# Side-chain choices in a minibinder against a flavodoxin-like protein

The target was a flavodoxin-like domain-containing protein from Bacillota, and the sequence used may be just one domain of it.

Target sequence: MKIAIVFSSNTGNTEYLAQGIKEVVRKNDLVYFGKFQEGIDADLYFVGSWTDKGCCSEEIKSLLSSLKNKKIAYFQTAGFGGSQAYFKRLLDTVMKLIDSSNEFLGSYFCQGRMPDSVKNRYLMMLEKNPNDERILASLDNFEKAKSHPDFDDLKRIKEWAHSMIDTL

Starting minibinder, 67 residues in three helices: SIEDLSPEDREKFEAAMGAFVETMFNLGEAGDDAGMARFMDKHFDLQFKYSDDFDKLIEAVDELLQQ

Predicted structure:
Amino acid sequence: MKIAIVFSSNTGNTEYLAQGIKEVVRKNDLVYFGKFQEGIDADLYFVGSWTDKGCCSEEIKSLLSSLKNKKIAYFQTAGFGGSQAYFKRLLDTVMKLIDSSNEFLGSYFCQGRMPDSVKNRYLMMLEKNPNDERILASLDNFEKAKSHPDFDDLKRIKEWAHSMIDTL
Amino acid sequence: SIEDLSPEDREKFEAAMGAFVETMFNLGEAGDDAGMARFMDKHFDLQFKYSDDFDKLIEAVDELLQQ
């Protein structure tokens, strides 16, 4: 079984998870690990992205549109966590990019840390509106995201990756 | 308050929150401080306008994201 792990990562959130998946894949099965490039030839693709405007990155859109008659296990990081409904909304958008000739094995979503400039903006807005529930919830989410992906996230994605391989 | 929302309204609130957080994340990654300021000003206007209708708030935030 030829397995590729292809991902797009800005600040390392998605790459950290991809390294965990790499540890699960047998060395003799792994034919590619890294950013999207043309000419990757595998049977199973672990495809990972950060969240770009409610979807995967443009690089990952290109990869997904190119895959035909392959097995796909998809993973994504997002700044907002703790909501399966939100993660499902993100997944539904990405699923539209996956040709029906492919076998979709499953997905994994987890929270990832955000730039400090975001917190600074929230604090400036909170000065204007000290009791705004949405700004307060955004600050709470920022603080929760700060430690993610963490070791528990890494453990969970490794368990997920193992289960994806076992469906073969 | 957020704690008083029905399960259906909580899902809508979470979708709106996700869209808001996503936009702030993307603008922060781009280093677009002016864009963050403009987005926050528009977002407060939308929250006030659609305070009782989370479906319309989500739609309005999605439209704002496309600008």

The site on the target combined loops around Thr51, Phe80 and Met114 with helices bearing Tyr86, Arg89, Arg121, Tyr122 and Arg134. All structures and changes in binding were predicted by computation, and none was checked by experiment.

Each round mutated the best design so far, called the template. Below, target residues are always marked as such, and all others belong to the binder.

## Round 1: Phe13 to Glu

Phe13 to Glu was predicted to leave the binder holding the target less tightly. Phe13, in helix 1, had no steady target contact, and the mutant could not be placed with confidence, so contacts did not explain the loss. The starting design remained the template.

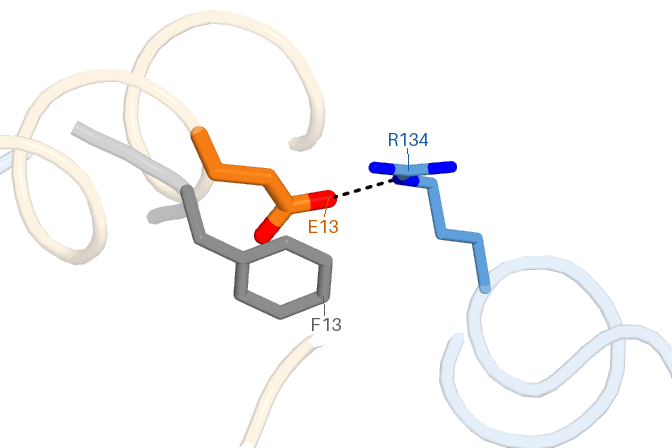
Phe13 to Glu near target Arg134, with the old side chain in gray, the new one in orange and the target in blue. Throughout, dashed lines are the polar contacts of just the one model drawn; the text counts only contacts that most of the models share.

## Round 2: Phe20 to Met

For Phe20 to Met, the computed consequence for complex formation was a loss. The helix 1 ring had only grazed target Ser138, and the mutant had no reliable docking arrangement. A flexible chain may have supported this template less well than a ring, though so faint a contact offered little evidence. Phe20 stayed.

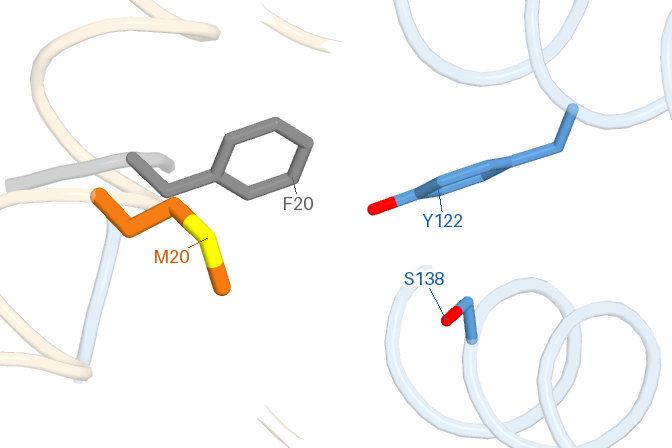
Phe20 to Met, with target Tyr122 and Ser138.

## Round 3: Ser1 to Thr and Met24 to Gly

Carrying Ser1 to Thr and Met24 to Gly, the binder was impaired in predicted binding relative to the template. Ser1, in the terminal loop, had no lasting contact, while Met24 in helix 1 had rested against target Tyr122. No convincing complex emerged. Glycine removes that packing side chain and tends to destabilize helices, a plausible cause, but the mutations were not separated. Neither was kept.

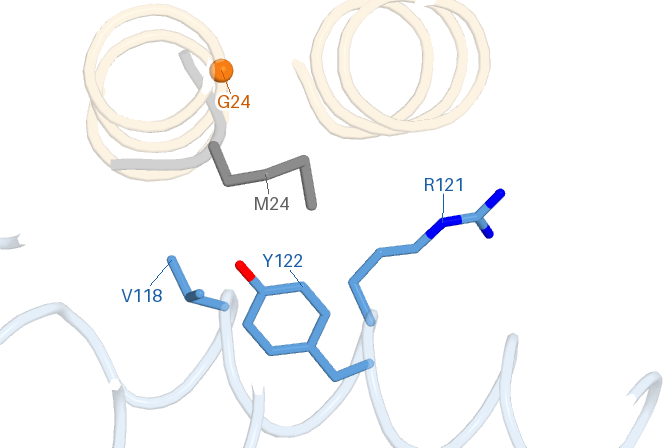
Met24 to Gly, with target Val118, Arg121 and Tyr122.

## Round 4: Phe13 to Tyr

Phe13 to Tyr was predicted to make the binder grip the target far more tightly. Unlike phenylalanine, the tyrosine brushed target Arg134. Farther along helix 1, Glu22 gained packing against target Ala78, Phe25 met target Gly79, and Asn26 hydrogen-bonded to the backbone of target Thr51. The added hydroxyl may have favored a better seating of the whole helix, since its own contact was slight. This became the template.

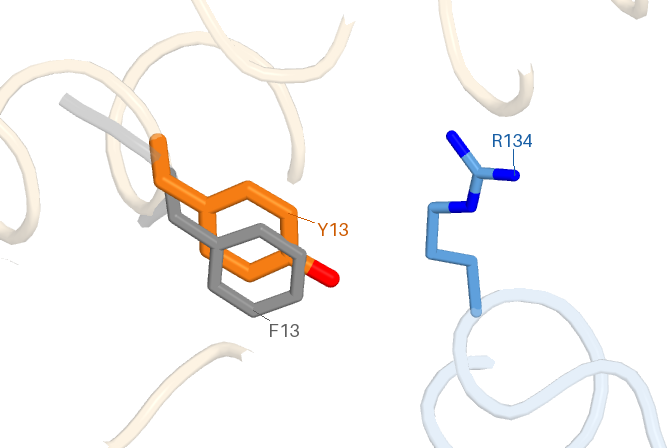
Phe13 to Tyr, with target Arg134.

## Round 5: Leu65 to Met

Leu65 to Met made essentially no difference to modelled complex formation. Leu65 in helix 3 had skimmed target Lys53, whereas methionine found no steady partner. Elsewhere, Met17 picked up packing against target Arg134. Position 65 seemed too peripheral for this hydrophobic swap to matter, and the template stood.

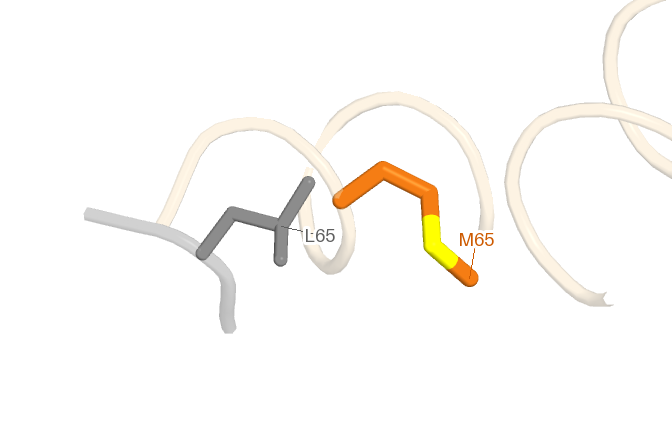
Leu65 to Met, with the old binder laid onto the new pose and no target residue near enough to draw.

## Round 6: Glu14 to Leu

With Glu14 to Leu, the binder fell behind the template in predicted binding. Glu14 in helix 1 had both packed against and hydrogen-bonded to target Ser83. Leucine kept the packing and also reached target Phe80, but its side chain cannot form hydrogen bonds. The extra hydrophobic contact apparently did not repay the lost polar one, and Glu14 stayed.

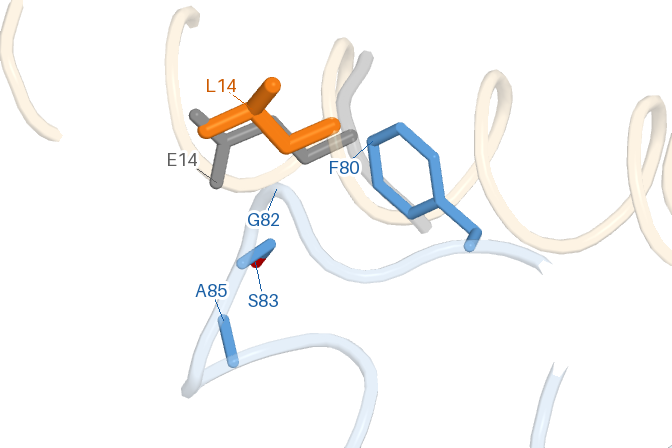
Glu14 to Leu, with target Phe80, Gly82, Ser83 and Ala85.

## Round 7: Ala15 to Ile and Glu22 to Asp

Together, Ala15 to Ile and Glu22 to Asp gave much tighter predicted binding. Both sat in helix 1. Alanine had hardly reached target Tyr86 and Arg89, while isoleucine packed against target Ala85 and Arg89. Asp22 preserved glutamate's packing against target Thr51 and Ala78 and its hydrogen bonds to target Tyr86 and the Gly79 backbone, though not to the target's Phe80 backbone.

In helix 2, Asp33 gained a salt bridge to target Arg121, and Phe44 moved from target Met125 to target Arg134. Isoleucine may have filled spare room, and the shorter acid may have fitted the loop better, but neither could be credited alone. Both entered the template.

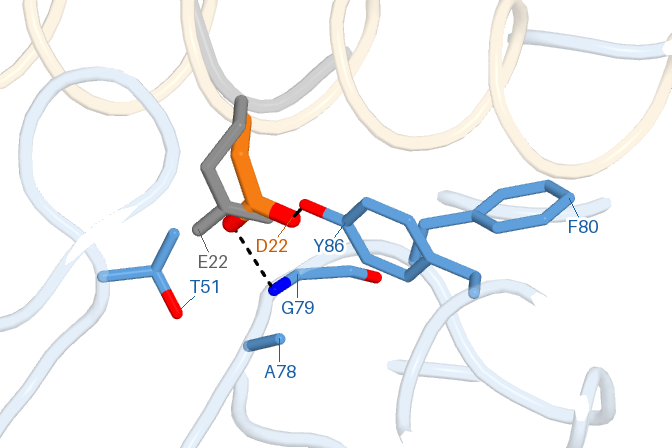
Glu22 to Asp, with target Thr51, Ala78, Gly79, Phe80 and Tyr86.

## Round 8: Gln47 to Lys

The computed result of Gln47 to Lys was a loss in binding. Either side chain at this helix 2 position only grazed target Arg134. Met17 gained packing against target Ala137, while Leu65 lost it with target Lys53. Placing a positive charge beside an arginine was a likely penalty, and the mutation was dropped.

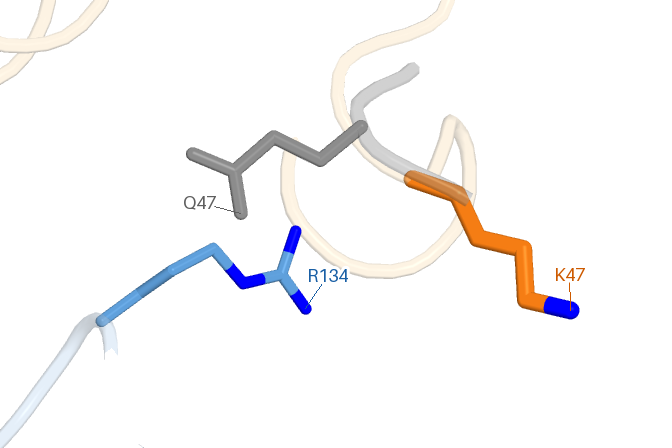
Gln47 to Lys, with target Arg134.

## Round 9: Gly18 to Tyr

Carrying Gly18 to Tyr, the binder was severely impaired in predicted binding compared with the template. The backbone of Gly18 in helix 1 had hydrogen-bonded to target Tyr86, and the mutant could not be docked reliably. Such a close approach probably left no room for a ring. Gly18 was retained.

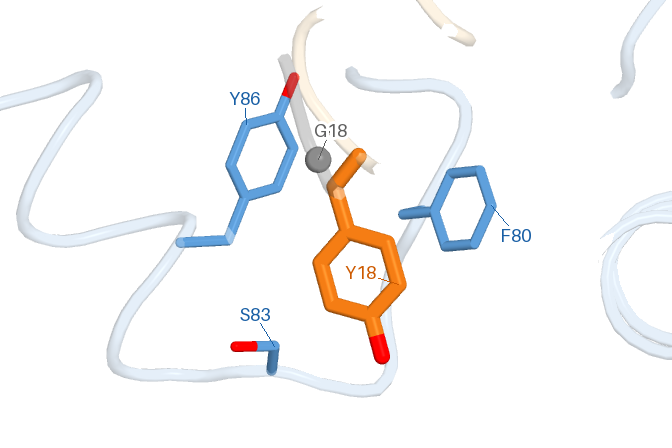
Gly18 to Tyr, with target Phe80, Ser83 and Tyr86.

## Round 10: Phe20 to Ser

Phe20 to Ser was expected to leave binding about as tight as before. The ring had lain against target Tyr122 in this template, and serine made no steady contact. Phe44 gained packing against target Tyr122 and Met125, perhaps compensating. Asp41 replaced Asp33 as the salt-bridge partner of target Arg121, and helix 3 lost contacts with target Arg89 and Lys53. The template was unchanged.

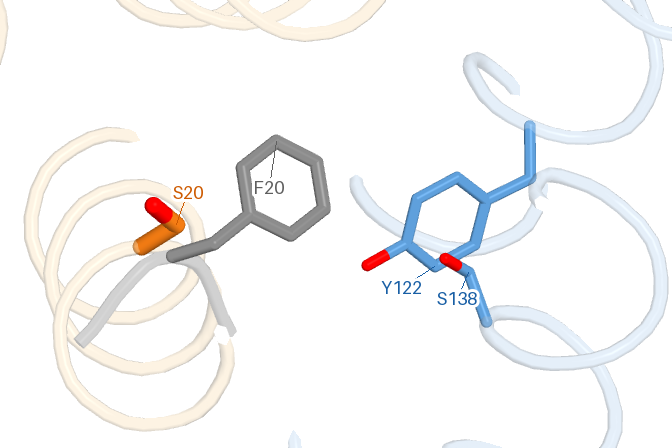
Phe20 to Ser, with target Tyr122 and Ser138.

## Round 11: Glu14 to Lys and Asp22 to Ser

For Glu14 to Lys with Asp22 to Ser, the predicted consequence was a large loss in binding. Lys14 lay against target Phe80 and Ser83 without glutamate's hydrogen bond. Ser22 gave up aspartate's packing and hydrogen bonds, merely brushing target Tyr86 and the target loop from Thr51 to Gly54. Losing these polar anchors probably did the damage, although each mutation's share was unknown. Both were discarded.

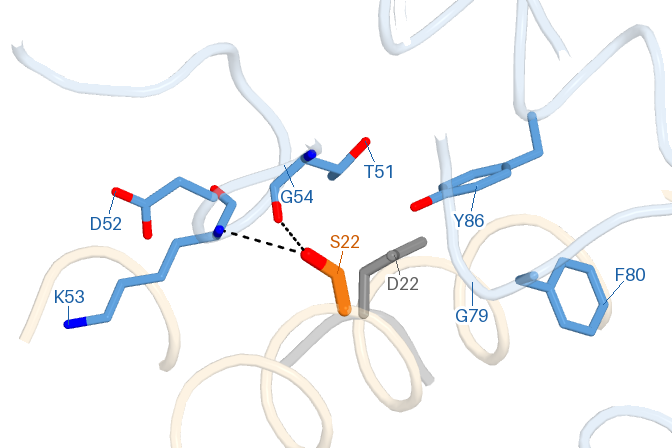
Asp22 to Ser, with target Thr51 to Gly54, Gly79, Phe80 and Tyr86.

## Round 12: Phe25 to Gln and Asp33 to Thr

With Phe25 to Gln and Asp33 to Thr, the binder roughly matched the template in modelled binding. Phe25 had covered target Gly79, Arg113, Met114 and Pro115. Glutamine still packed against target Met114 and hydrogen-bonded to the backbone of target Gly79 and Arg113. Thr33 lost the salt bridge to target Arg121, while Asp22 and Glu29 gained hydrogen bonds to target Phe80 and Asn10, respectively. Gains and losses may have cancelled, and neither mutation was kept.

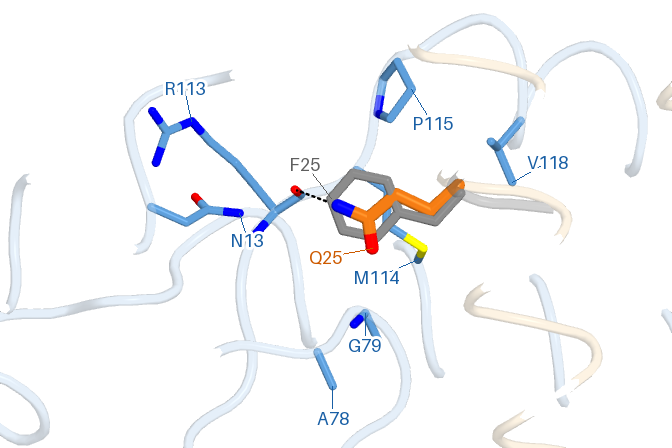
Phe25 to Gln, with target residues including Gly79, Arg113, Met114 and Pro115.

## Round 13: Glu11 to Ile and Met24 to Val

Glu11 to Ile plus Met24 to Val was predicted to loosen binding. Position 11 in helix 1 leaned on target Ala85 either way. Valine touched target Val118 instead of methionine's partners, target Arg121 and Tyr122, and Phe25 lost target Arg113. Valine's shorter reach looked the likelier cause, though it was not tested alone. The template stood.

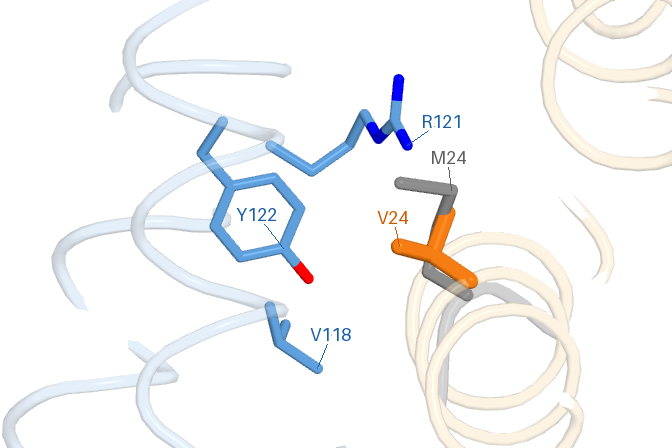
Met24 to Val, with target Val118, Arg121 and Tyr122.

## Round 14: Glu14 to Thr

Glu14 to Thr brought a computed loss in complex formation. Threonine only skimmed target Phe80, Ser83 and Tyr86, and the hydrogen bond to target Ser83 disappeared. Tyr13, Met40 and Phe54 gained packing, but Asp62 lost its salt bridge to target Arg89 and Leu65 left target Lys53. As with leucine, the missing hydrogen bond offered a reasonable explanation. Glu14 stayed.

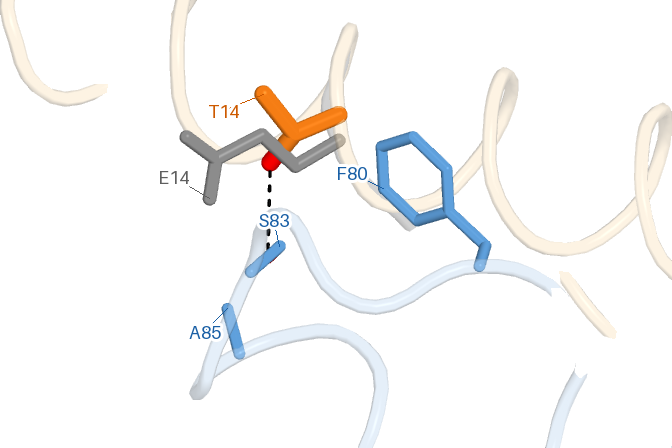
Glu14 to Thr, with target Phe80, Ser83 and Ala85.

## Round 15: Met24 to Tyr

Carrying Met24 to Tyr, the binder was weaker than the template in predicted binding. Tyrosine kept contact with target Tyr122 but traded target Arg121 for Met125. Although Ile2 gained contact with target Glu133, Phe20, Phe25 and Met36 lost packing against target Tyr122, Arg113 and Ser117, respectively. The rigid ring may have unsettled its neighbors, and methionine was retained.

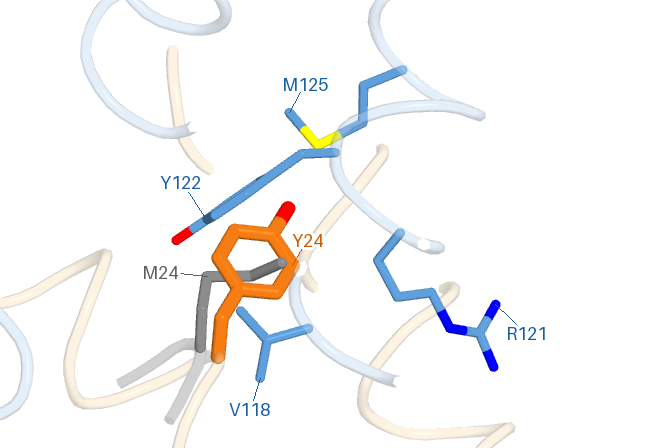
Met24 to Tyr, with target Val118, Arg121, Tyr122 and Met125.

## Round 16: Phe48 to Asp

Phe48 to Asp was predicted to leave the binder bound more tightly. Phe48 in helix 2 had no consistent partner, whereas aspartate formed a salt bridge with target Arg134. Asp22 also gained a hydrogen bond to the target's Phe80 backbone, and Met40 shifted from target Arg121 to target Ile135. Charge pairing at an unused position probably drove the gain. This became the template.

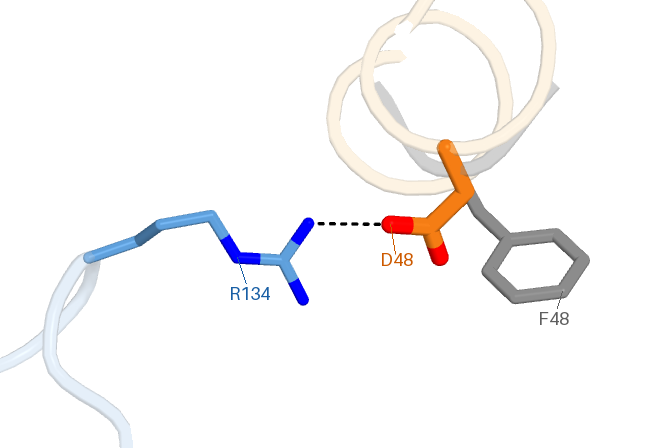
Phe48 to Asp, with target Arg134.

## Round 17: Phe20 to Val

Phe20 to Val made no appreciable difference to computed binding. Valine lost the ring's contact with target Tyr122, as did Met40, and Met17 and Asp22 let go of target Phe80. Phe44 gained packing against target Met125, as it had with serine at position 20, again suggesting compensation. The template kept Phe20.

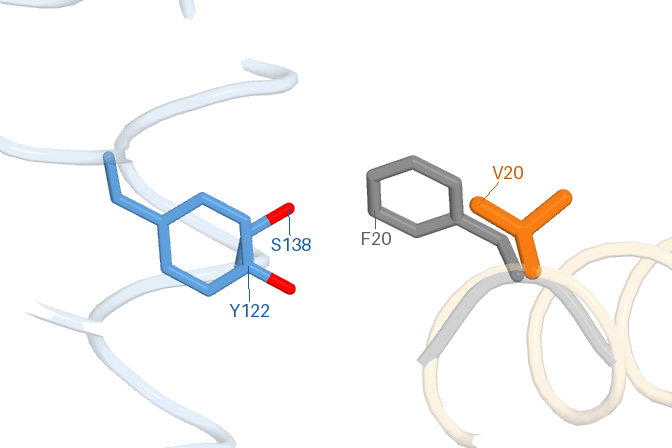
Phe20 to Val, with target Tyr122 and Ser138.

## Round 18: Glu11 to Trp

With Glu11 to Trp, the binder was about level with the template in predicted binding. Despite its size, tryptophan simply rested on target Ala85, as glutamate had. Asn26 gained packing against target Trp50, while contacts with target Lys53, Phe80 and Pro115 were lost elsewhere. The extra surface apparently found little to cover, and Glu11 stayed.

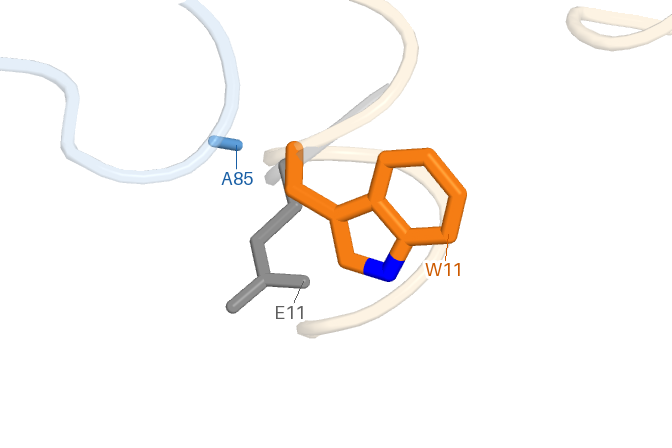
Glu11 to Trp, with target Ala85.

## Round 19: Gly18 to Phe

Gly18 to Phe was predicted to make binding far weaker. The backbone hydrogen bond to target Tyr86 survived, and the ring packed against target Phe80, Ser83 and Tyr86. Despite some new packing elsewhere, Met17 and Asp22 lost their contacts with target Phe80, and Phe25 lost target Gly79. The ring probably wedged helix 1 away from that loop, consistent with the tyrosine result. It was not kept.

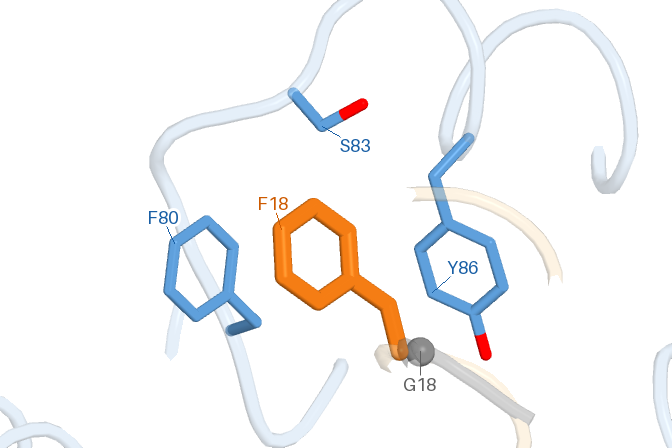
Gly18 to Phe, with target Phe80, Ser83 and Tyr86.

## The best design and what the target wants

The best design was the round 16 template, which carried Phe13 to Tyr, Ala15 to Ile, Glu22 to Asp and Phe48 to Asp. Its predicted binding was far better than the start's, and its interface was modelled with confidence.

Final sequence: SIEDLSPEDREKYEIAMGAFVDTMFNLGEAGDDAGMARFMDKHFDLQDKYSDDFDKLIEAVDELLQQ

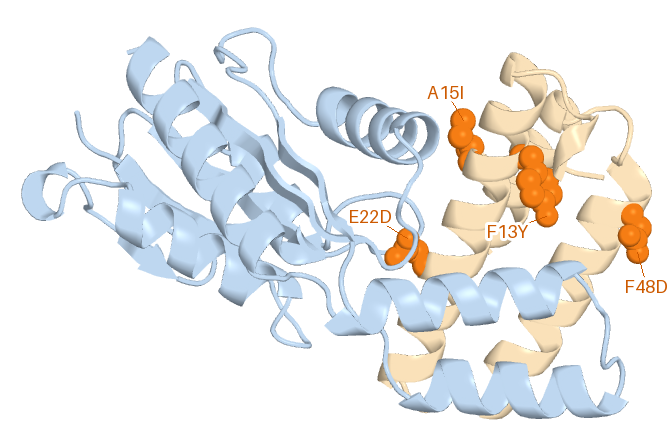
The whole final complex, with the target in pale blue, the binder in pale orange and the side chains that differ from the start as orange spheres.

The predictions favored helix 1 lying close against the target's loops. That meant tiny Gly18 beside target Tyr86, Glu14 hydrogen-bonding to target Ser83, and Asp22 bonding to target Tyr86 and the backbone of target Gly79 and Phe80. Asp22 was favored jointly with hydrophobic Ile15, which lay against target Ala85 and Arg89. Tyrosine was preferred at position 13, and flexible methionine at position 24 against target Arg121 and Tyr122.

Around this core, the models paired acids with the target's arginines: Asp48 with target Arg134, Asp33 with target Arg121 and Asp62 with target Arg89. Only Asp48 was tested alone, and the other bridges were lost in some variants without a net predicted cost. Met36, Met40 and Phe44 supplied hydrophobic packing from helix 2.

There was latitude at positions 11 and 65, and glutamine could replace Phe25 when accompanied by Thr33. Position 20 accepted serine or valine in later templates, although methionine fared worse in the starting design. The predictions argued against aromatic rings at position 18, losing the hydrogen bond at 14, glutamate at 13, lysine at 47 beside target Arg134, and tyrosine or, less certainly, short side chains at 24.